User: The target is a bacteriophage protein from Achromobacter.

Target sequence: MEFAIKGVNYRSGRLSAMQQFHVARRVAPALTGLVAALGGNAPSKDDFAQALAPLADAVARMPDADAEYVMGACLGVVSRQTDATTWAPVWRSGQIAFDDIDVGAMMQIAAKVIQDNLGNIFGALPASVPAK

Starting nanobody, numbered sequentially along the chain: QWQLVESGGGLVQAGGSLRLSCTASGFTVSRALLGWYRQTAGNEREWVAAINLNGSTGYADSVKGRFTISRDNAKNTVYLQMNSLKPEDTAVYYCAAIIATRSGKSWLELYWGQGTPVTVSS

The predicted pose of the binder on its target:
Amino acid sequence: MEFAIKGVNYRSGRLSAMQQFHVARRVAPALTGLVAALGGNAPSKDDFAQALAPLADAVARMPDADAEYVMGACLGVVSRQTDATTWAPVWRSGQIAFDDIDVGAMMQIAAKVIQDNLGNIFGALPASVPAK
Amino acid sequence: QWQLVESGGGLVQAGGSLRLSCTASGFTVSRALLGWYRQTAGNEREWVAAINLNGSTGYADSVKGRFTISRDNAKNTVYLQMNSLKPEDTAVYYCAAIIATRSGKSWLELYWGQGTPVTVSS
Repeated sequence: MEFAIKGVNYRSGRLSAMQQFHVARRVAPALTGLVAALGGNAPSKDDFAQALAPLADAVARMPDADAEYVMGACLGVVSRQTDATTWAPVWRSGQIAFDDIDVGAMMQIAAKVIQDNLGNIFGALPASVPAK
Repeated sequence: QWQLVESGGGLVQAGGSLRLSCTASGFTVSRALLGWYRQTAGNEREWVAAINLNGSTGYADSVKGRFTISRDNAKNTVYLQMNSLKPEDTAVYYCAAIIATRSGKSWLELYWGQGTPVTVSS
């Protein structure tokens, strides 16, 4: 999946089934604030896609060990376009590979990976009445 | 009420095989991230295997090539086929599900089964 942040093109790869489970497990508690911000209703697929900024904030507020795992897994499947045909990994040996990718951009990239790899779980929700 | 119930554990000799089952109620397994964990006394639960919504699987290095996770949507059940069992596989095995919810405090909630013990003797 390709996306842009501040005019730079990125490509998210696939998290393994192991990584999807571990990332989802750690992210689930952080999504509590996002549910409240959306009025308590179950999200649609479109609502989840529009929640990138709150999701990035949730990742930033995780306990350090959870955030380290989530960032490593997510950034580890991301490539950045460096010229018309070349894509380079953004994450190598536990470190960001480009010095112009700040912490805010790292959080946005991770949130996009989470959206792309885990967003389909919300599209499978059965028809329901709103919460409350 | 959302529930996960494991079965199929027991005593087996090293080199043997066992198939664990985990039946879900209250949600469909095709709409969940599913996994198996195991726990020995005094230790944290160790992740063993996972299966995602599109059927992709993953395994801990210690079980790759010996264990297989699978899902039967018609029976609403996830399985762990354990072959070439070793004494170090002795543990209580738990299935786990992460599901989207409409009414919780979070969009994703984690549920655990109560566990099924597996003992591998030499």

All structures and outcomes discussed here are a model's predictions, plausible but untested by experiment.

What does G58D/L110E do to the nanobody?

Expert: This variant is predicted to bind far better and becomes the parent sequence. The starting design cannot be placed reliably on the target. Now D58 in CDR2 hydrogen-bonds to target S16 and rests against M18, while E110 in CDR3 forms a salt bridge with target R25. Both carboxylates find suitable partners, but their contributions cannot be separated.

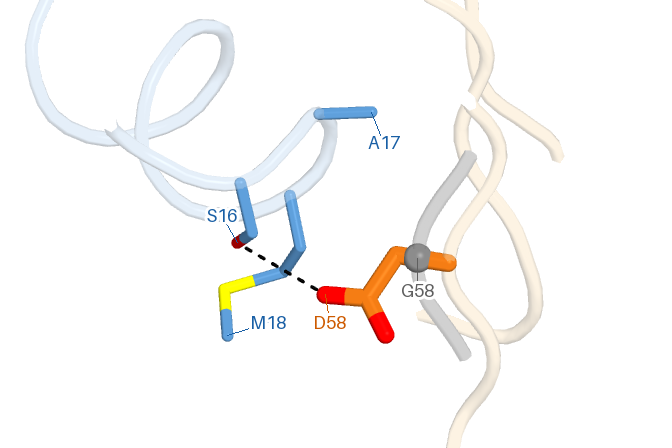
G58D beside target S16, A17 and M18, with the old residue in gray, the new in orange and the target's residues in blue. The close-ups each come from a single predicted structure, whose polar contacts are dashed; the text goes by what most predictions agree on, which may be fewer bonds.

User: What about A96W?

Expert: It is expected to hurt greatly. A96 in CDR3 sits against target F21, and with tryptophan there the binder has no dependable placement. The space probably fits a methyl group but not an indole ring.

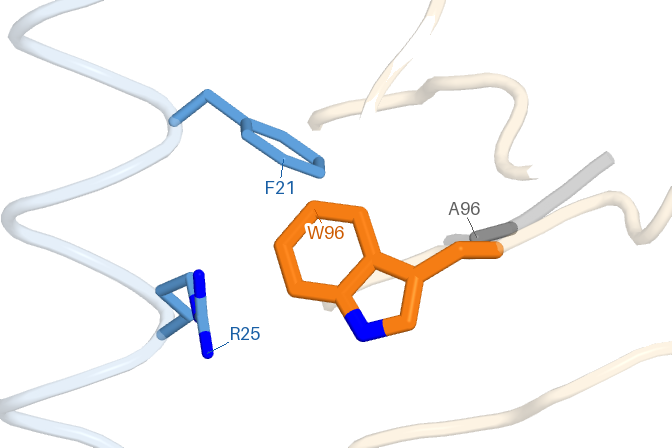
A96W with target F21 and R25.

User: How does T57R/R102Y compare?

Expert: It is predicted to bind worse. Position 57 in CDR2 only grazes target A17 with either residue. In CDR3, Y102 keeps the arginine's contact with target A42 and adds N41, P43, P126 and V129. Elsewhere, target H22 trades binder W47 for Y37, and binder W107 loses target D47. A wider footprint at one position need not improve the whole interface.

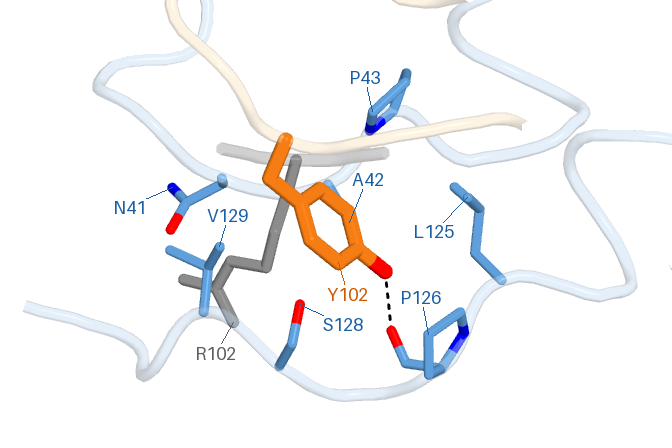
R102Y among target N41, A42, P43, P126 and V129.

User: And R31K/I98V?

Expert: The pair is computed to be unfavorable. K31 in CDR1 retains the hydrogen bond to the backbone of target A124 and adds contact with P126. V98 in CDR3 meets target F21, A24 and R25, as isoleucine does, but binder A96 loses target F21. Valine may fill this patch less fully, though the contacts give no clear cause.

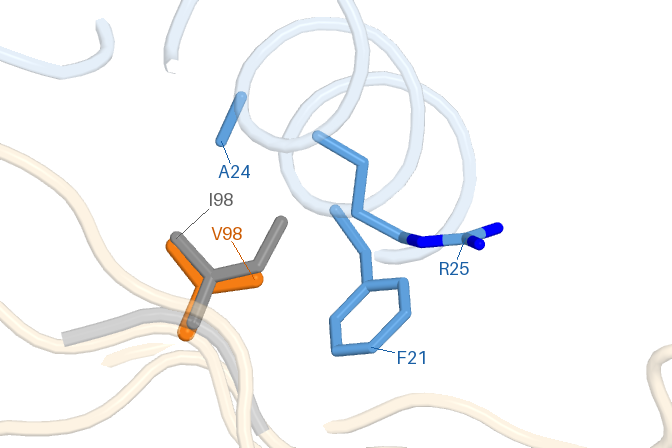
I98V with target F21, A24 and R25.

User: What happens with N52D/S56D?

Expert: This variant is expected to be a stronger binder, and it becomes the parent sequence. In CDR2, D52 keeps the asparagine's contacts with target A17 and Q20, adding a salt bridge to R14 and a hydrogen bond to Q20. Position 56 stays peripheral, brushing target R14 as well as A17. Negative charge near that arginine plausibly outweighs the lost contact between binder W47 and target H22.

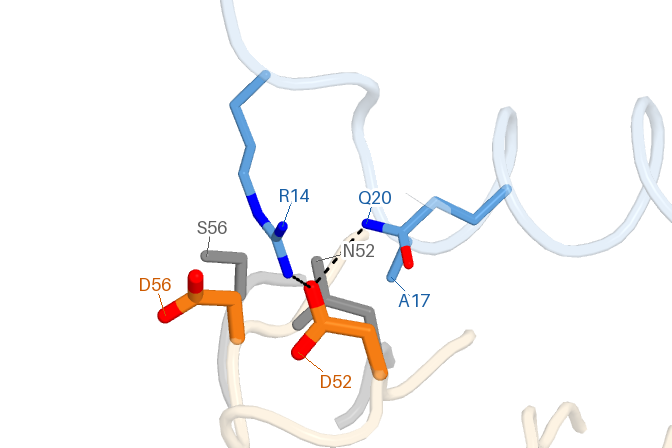
N52D/S56D near target R14, A17 and Q20.

User: What does D52N/D58G do?

Expert: It is predicted to bind far worse. N52 still hydrogen-bonds to target Q20 but cannot form the salt bridge with R14. G58 gives up target S16 and M18, leaving only a faint touch on A17. New contacts elsewhere do not compensate, which suggests that at least one of these aspartates matters a great deal.

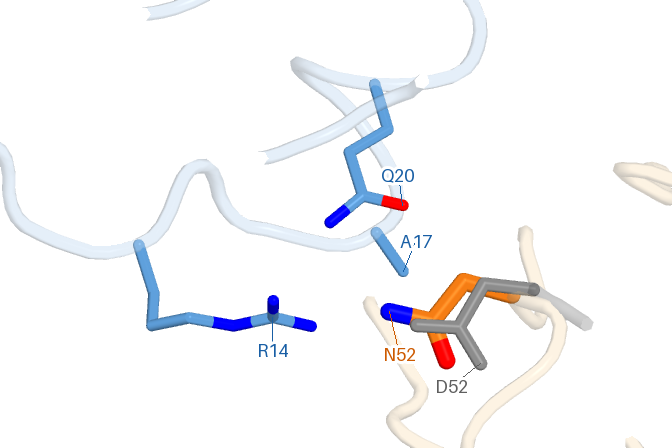
D52N near target R14, A17 and Q20.

User: How about R31Y/N54R?

Expert: The combination is predicted to be neutral, so the parent sequence stays. R31 hardly reaches target I121, whereas Y31 lies against target G123 and A124. In CDR2, R54 makes firmer contact with target R14 than asparagine does, but brings two positive charges together. Added packing and repulsion may cancel.

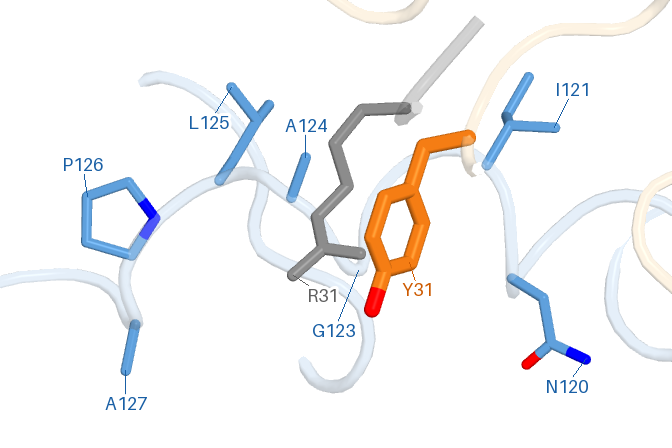
R31Y alongside target I121, G123 and A124.

User: And T28F/I98M?

Expert: Predicted binding is about the same, and neither substitution is kept. In CDR1, position 28 exchanges a glancing contact with target A127 for packing against P126. M98 preserves the contacts with target F21, A24 and R25, so a flexible hydrophobic side chain of similar size appears acceptable there.

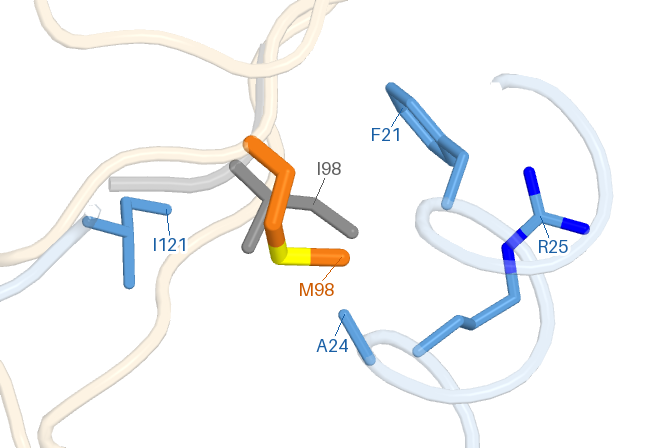
I98M with target F21, A24, R25 and I121.

User: What is the effect of I98Q/S106L?

Expert: It is predicted to be deleterious. Q98 keeps target F21 and R25 but loses A24, and places a polar amide on a largely nonpolar patch. Also in CDR3, S106 hydrogen-bonds to the backbone of target A28, while leucine lacks the hydroxyl and only skims A28 and T32. Either change could be responsible.

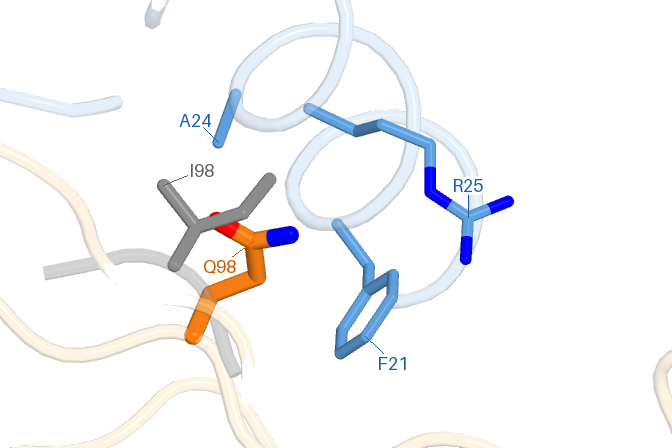
I98Q with target F21, A24 and R25.

User: How does T28N/I98V fare?

Expert: It is expected to be a weaker binder. N28 loses the threonine's marginal contact with target A127, and V98 retains target F21 without A24 or R25. Both variants carrying valine here fall behind, hinting that it is too short, although neither tests it alone.

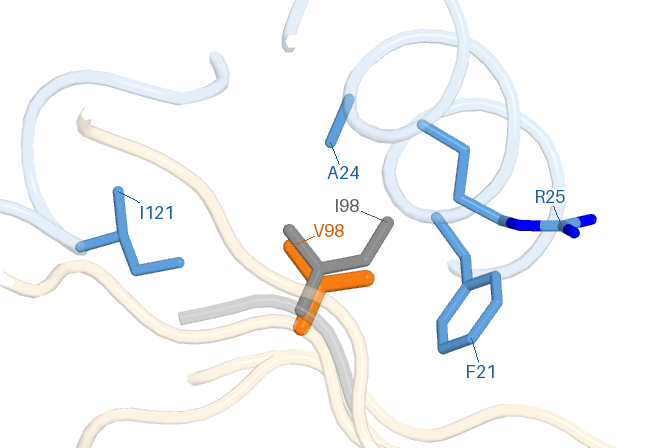
I98V with target F21, A24, R25 and I121.

User: What about F27V/L108I?

Expert: This pair is predicted to bind worse. Position 27 in CDR1 has no lasting contact with the target either way. L108 in CDR3 nestles among target A24, A28, L31, I121 and F122, and isoleucine loses A24. Branching closer to the backbone may suit this hydrophobic patch less well, though F27V could also alter the shape of CDR1.

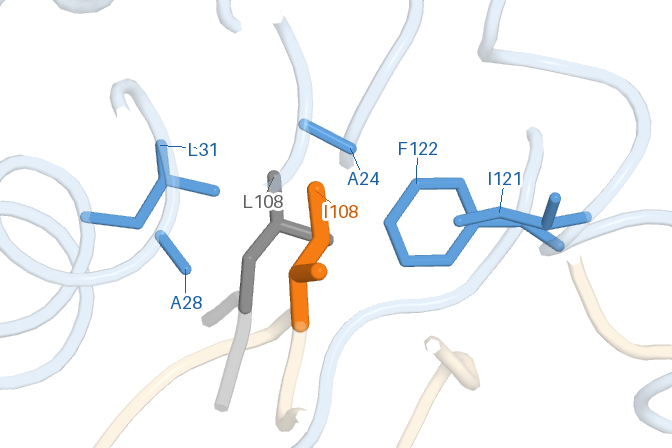
L108I among target A24, A28, L31, I121 and F122.

User: And A50E/S106I?

Expert: It is computed to be highly unfavorable, with no reliable binding arrangement. In the parent sequence, A50 in CDR2 lies against target A17 and M18, and S106 bonds to the backbone of target A28. Glutamate may force bulk and charge into a tight spot, while isoleucine removes the bonding hydroxyl.

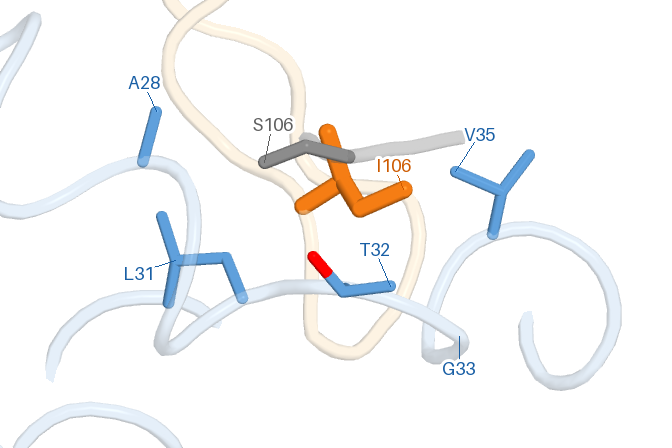
S106I, overlaid on the parent sequence's pose, near target A28, L31 and T32.

User: What comes of A100V/L108I?

Expert: A much weaker binder is expected. V100 in CDR3 keeps the alanine's contacts with target I121 and F122 and adds L125. I108 loses target I121, and binder W107 loses target A51. These modest shifts do not readily explain so large a drop, though two beta-branched residues on the same patch may fit poorly together.

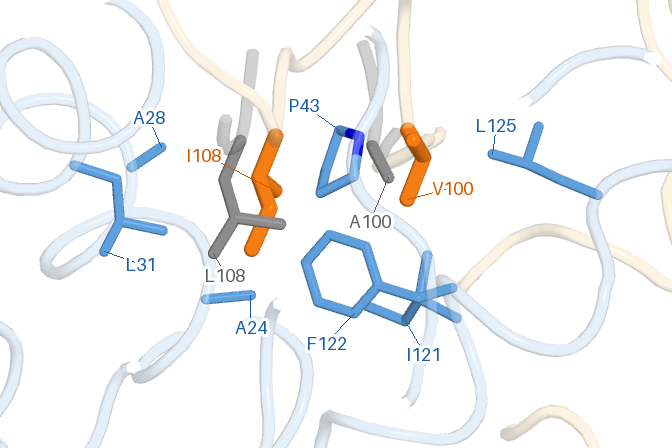
A100V/L108I with target A24, A28, L31, I121, F122 and L125.

User: How about D58G/A100P?

Expert: It is predicted to be strongly deleterious. G58 again forfeits the hydrogen bond to target S16 and the packing against M18. P100 keeps target I121 but swaps F122 for L125, and proline may constrain the loop. A new salt bridge from binder D56 to target R14 does not make up the difference. Both variants containing D58G fall sharply, which points to D58 without isolating it.

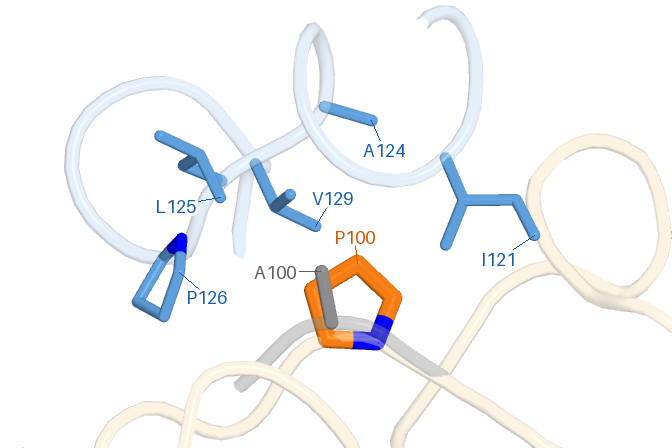
A100P, with the parent binder overlaid on the variant's pose, near target I121, A124 and L125.

User: What does T101S do?

Expert: It is predicted to be beneficial and is carried into the parent sequence. T101 in CDR3 only brushes target V35 and P43, whereas serine settles against P43. Binder R31 gains a hydrogen bond to the backbone of target I121, and binder W47 regains target H22. In exchange, binder R102, S106 and W107 lose their respective interactions with target A42, A28 and V35. Removing a methyl group may let the loop seat more comfortably.

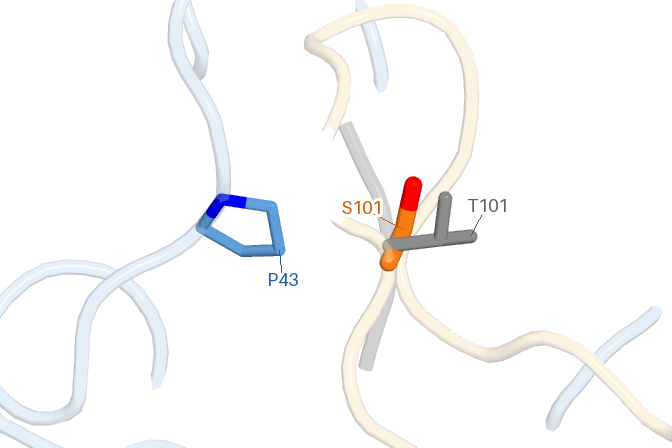
T101S beside target P43.

User: And L53S/G104T?

Expert: These substitutions are expected to hurt. L53 in CDR2 leans on target N120 and I121, while serine scarcely reaches N120. In CDR3, T104 makes firmer contact than glycine with target G40 and N41, but binder W107 loses both its packing and its backbone hydrogen bond with target L34. The cost may come from the missing leucine, a disturbed CDR3, or both.

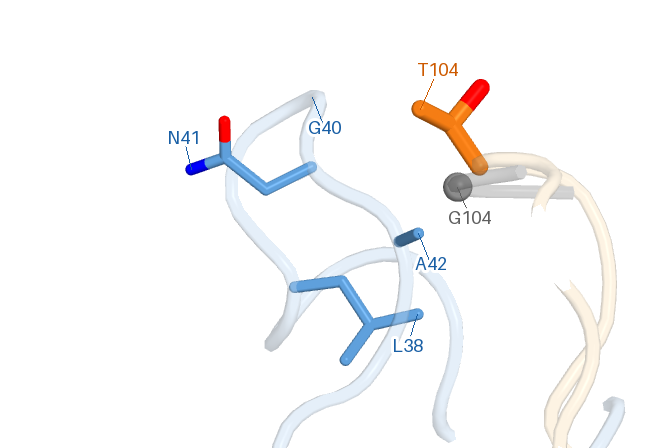
G104T near target L38, G40, N41 and A42.

User: What happens with A50W/G104F?

Expert: The variant is predicted to bind far worse, and its position on the target becomes uncertain. A50 fits against target A17 and M18, and G104 skirts target V35, L38 and the G40 to A42 loop. Large aromatic rings probably overcrowd one or both sites.

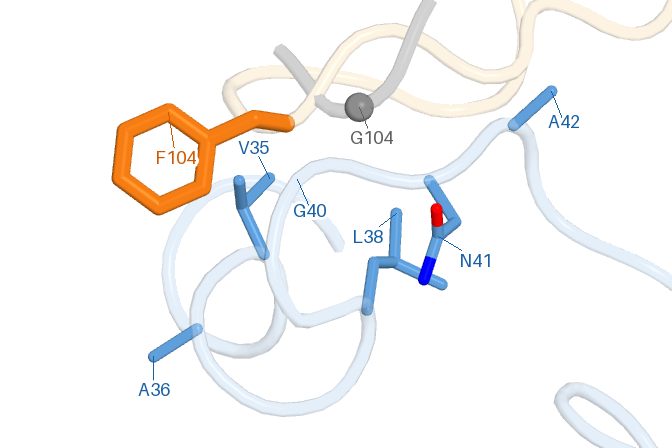
G104F, overlaid on the parent sequence's pose, near target V35, L38, G40, N41 and A42.

User: Which design is best overall, and what does this target want from a binder?

Expert: The best carries N52D/S56D/G58D/T101S/L110E. It has a confidently modelled interface and is predicted to bind far better than the start.

Its sequence is: QWQLVESGGGLVQAGGSLRLSCTASGFTVSRALLGWYRQTAGNEREWVAAIDLNGDTDYADSVKGRFTISRDNAKNTVYLQMNSLKPEDTAVYYCAAIIASRSGKSWLEEYWGQGTPVTVSS

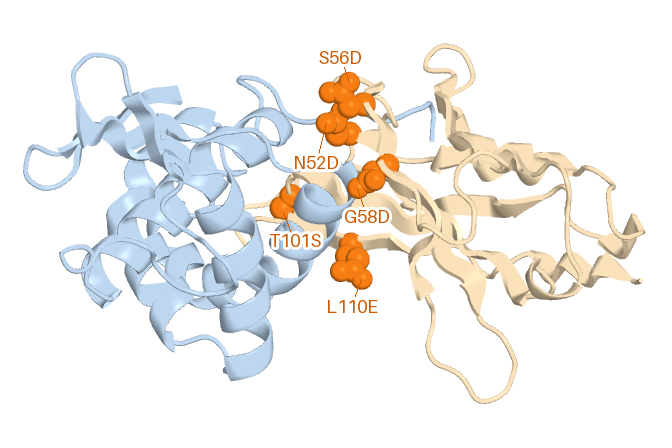
The whole final complex, with the target in pale blue, the binder in pale orange and the side chains that differ from the start as orange spheres.

The predictions favor acidic side chains around a hydrophobic core. Binder D52 pairs with target R14, D58 hydrogen-bonds to target S16, and E110 pairs with target R25. Binder D56 accompanies them, with a less certain role.

In the core, binder position 98 suits isoleucine, and apparently methionine, against target F21, A24 and R25. Leucine is favored at 108, where it spans target A24, A28, L31, I121 and F122. Binder L53 and A100 also cover target I121. Binder W107 reaches a broad surface including target L31, L34, L38 and F48, while binder L33, Y37 and W47 line the target helix from M18 to H22. These last binder positions are never varied, so their value is inferred from contacts alone.

Small residues are favored where the binder approaches closely: alanine at 96 and serine at 101, each supported by a single substitution, and probably A50, A100 and G104, where the evidence comes from pairs. The predictions argue against adding bulk at those sites or removing the acids at 52 and 58. More tentatively, they disfavor a shorter or polar residue at 98, isoleucine at 108, and a large hydrophobic replacement for S106.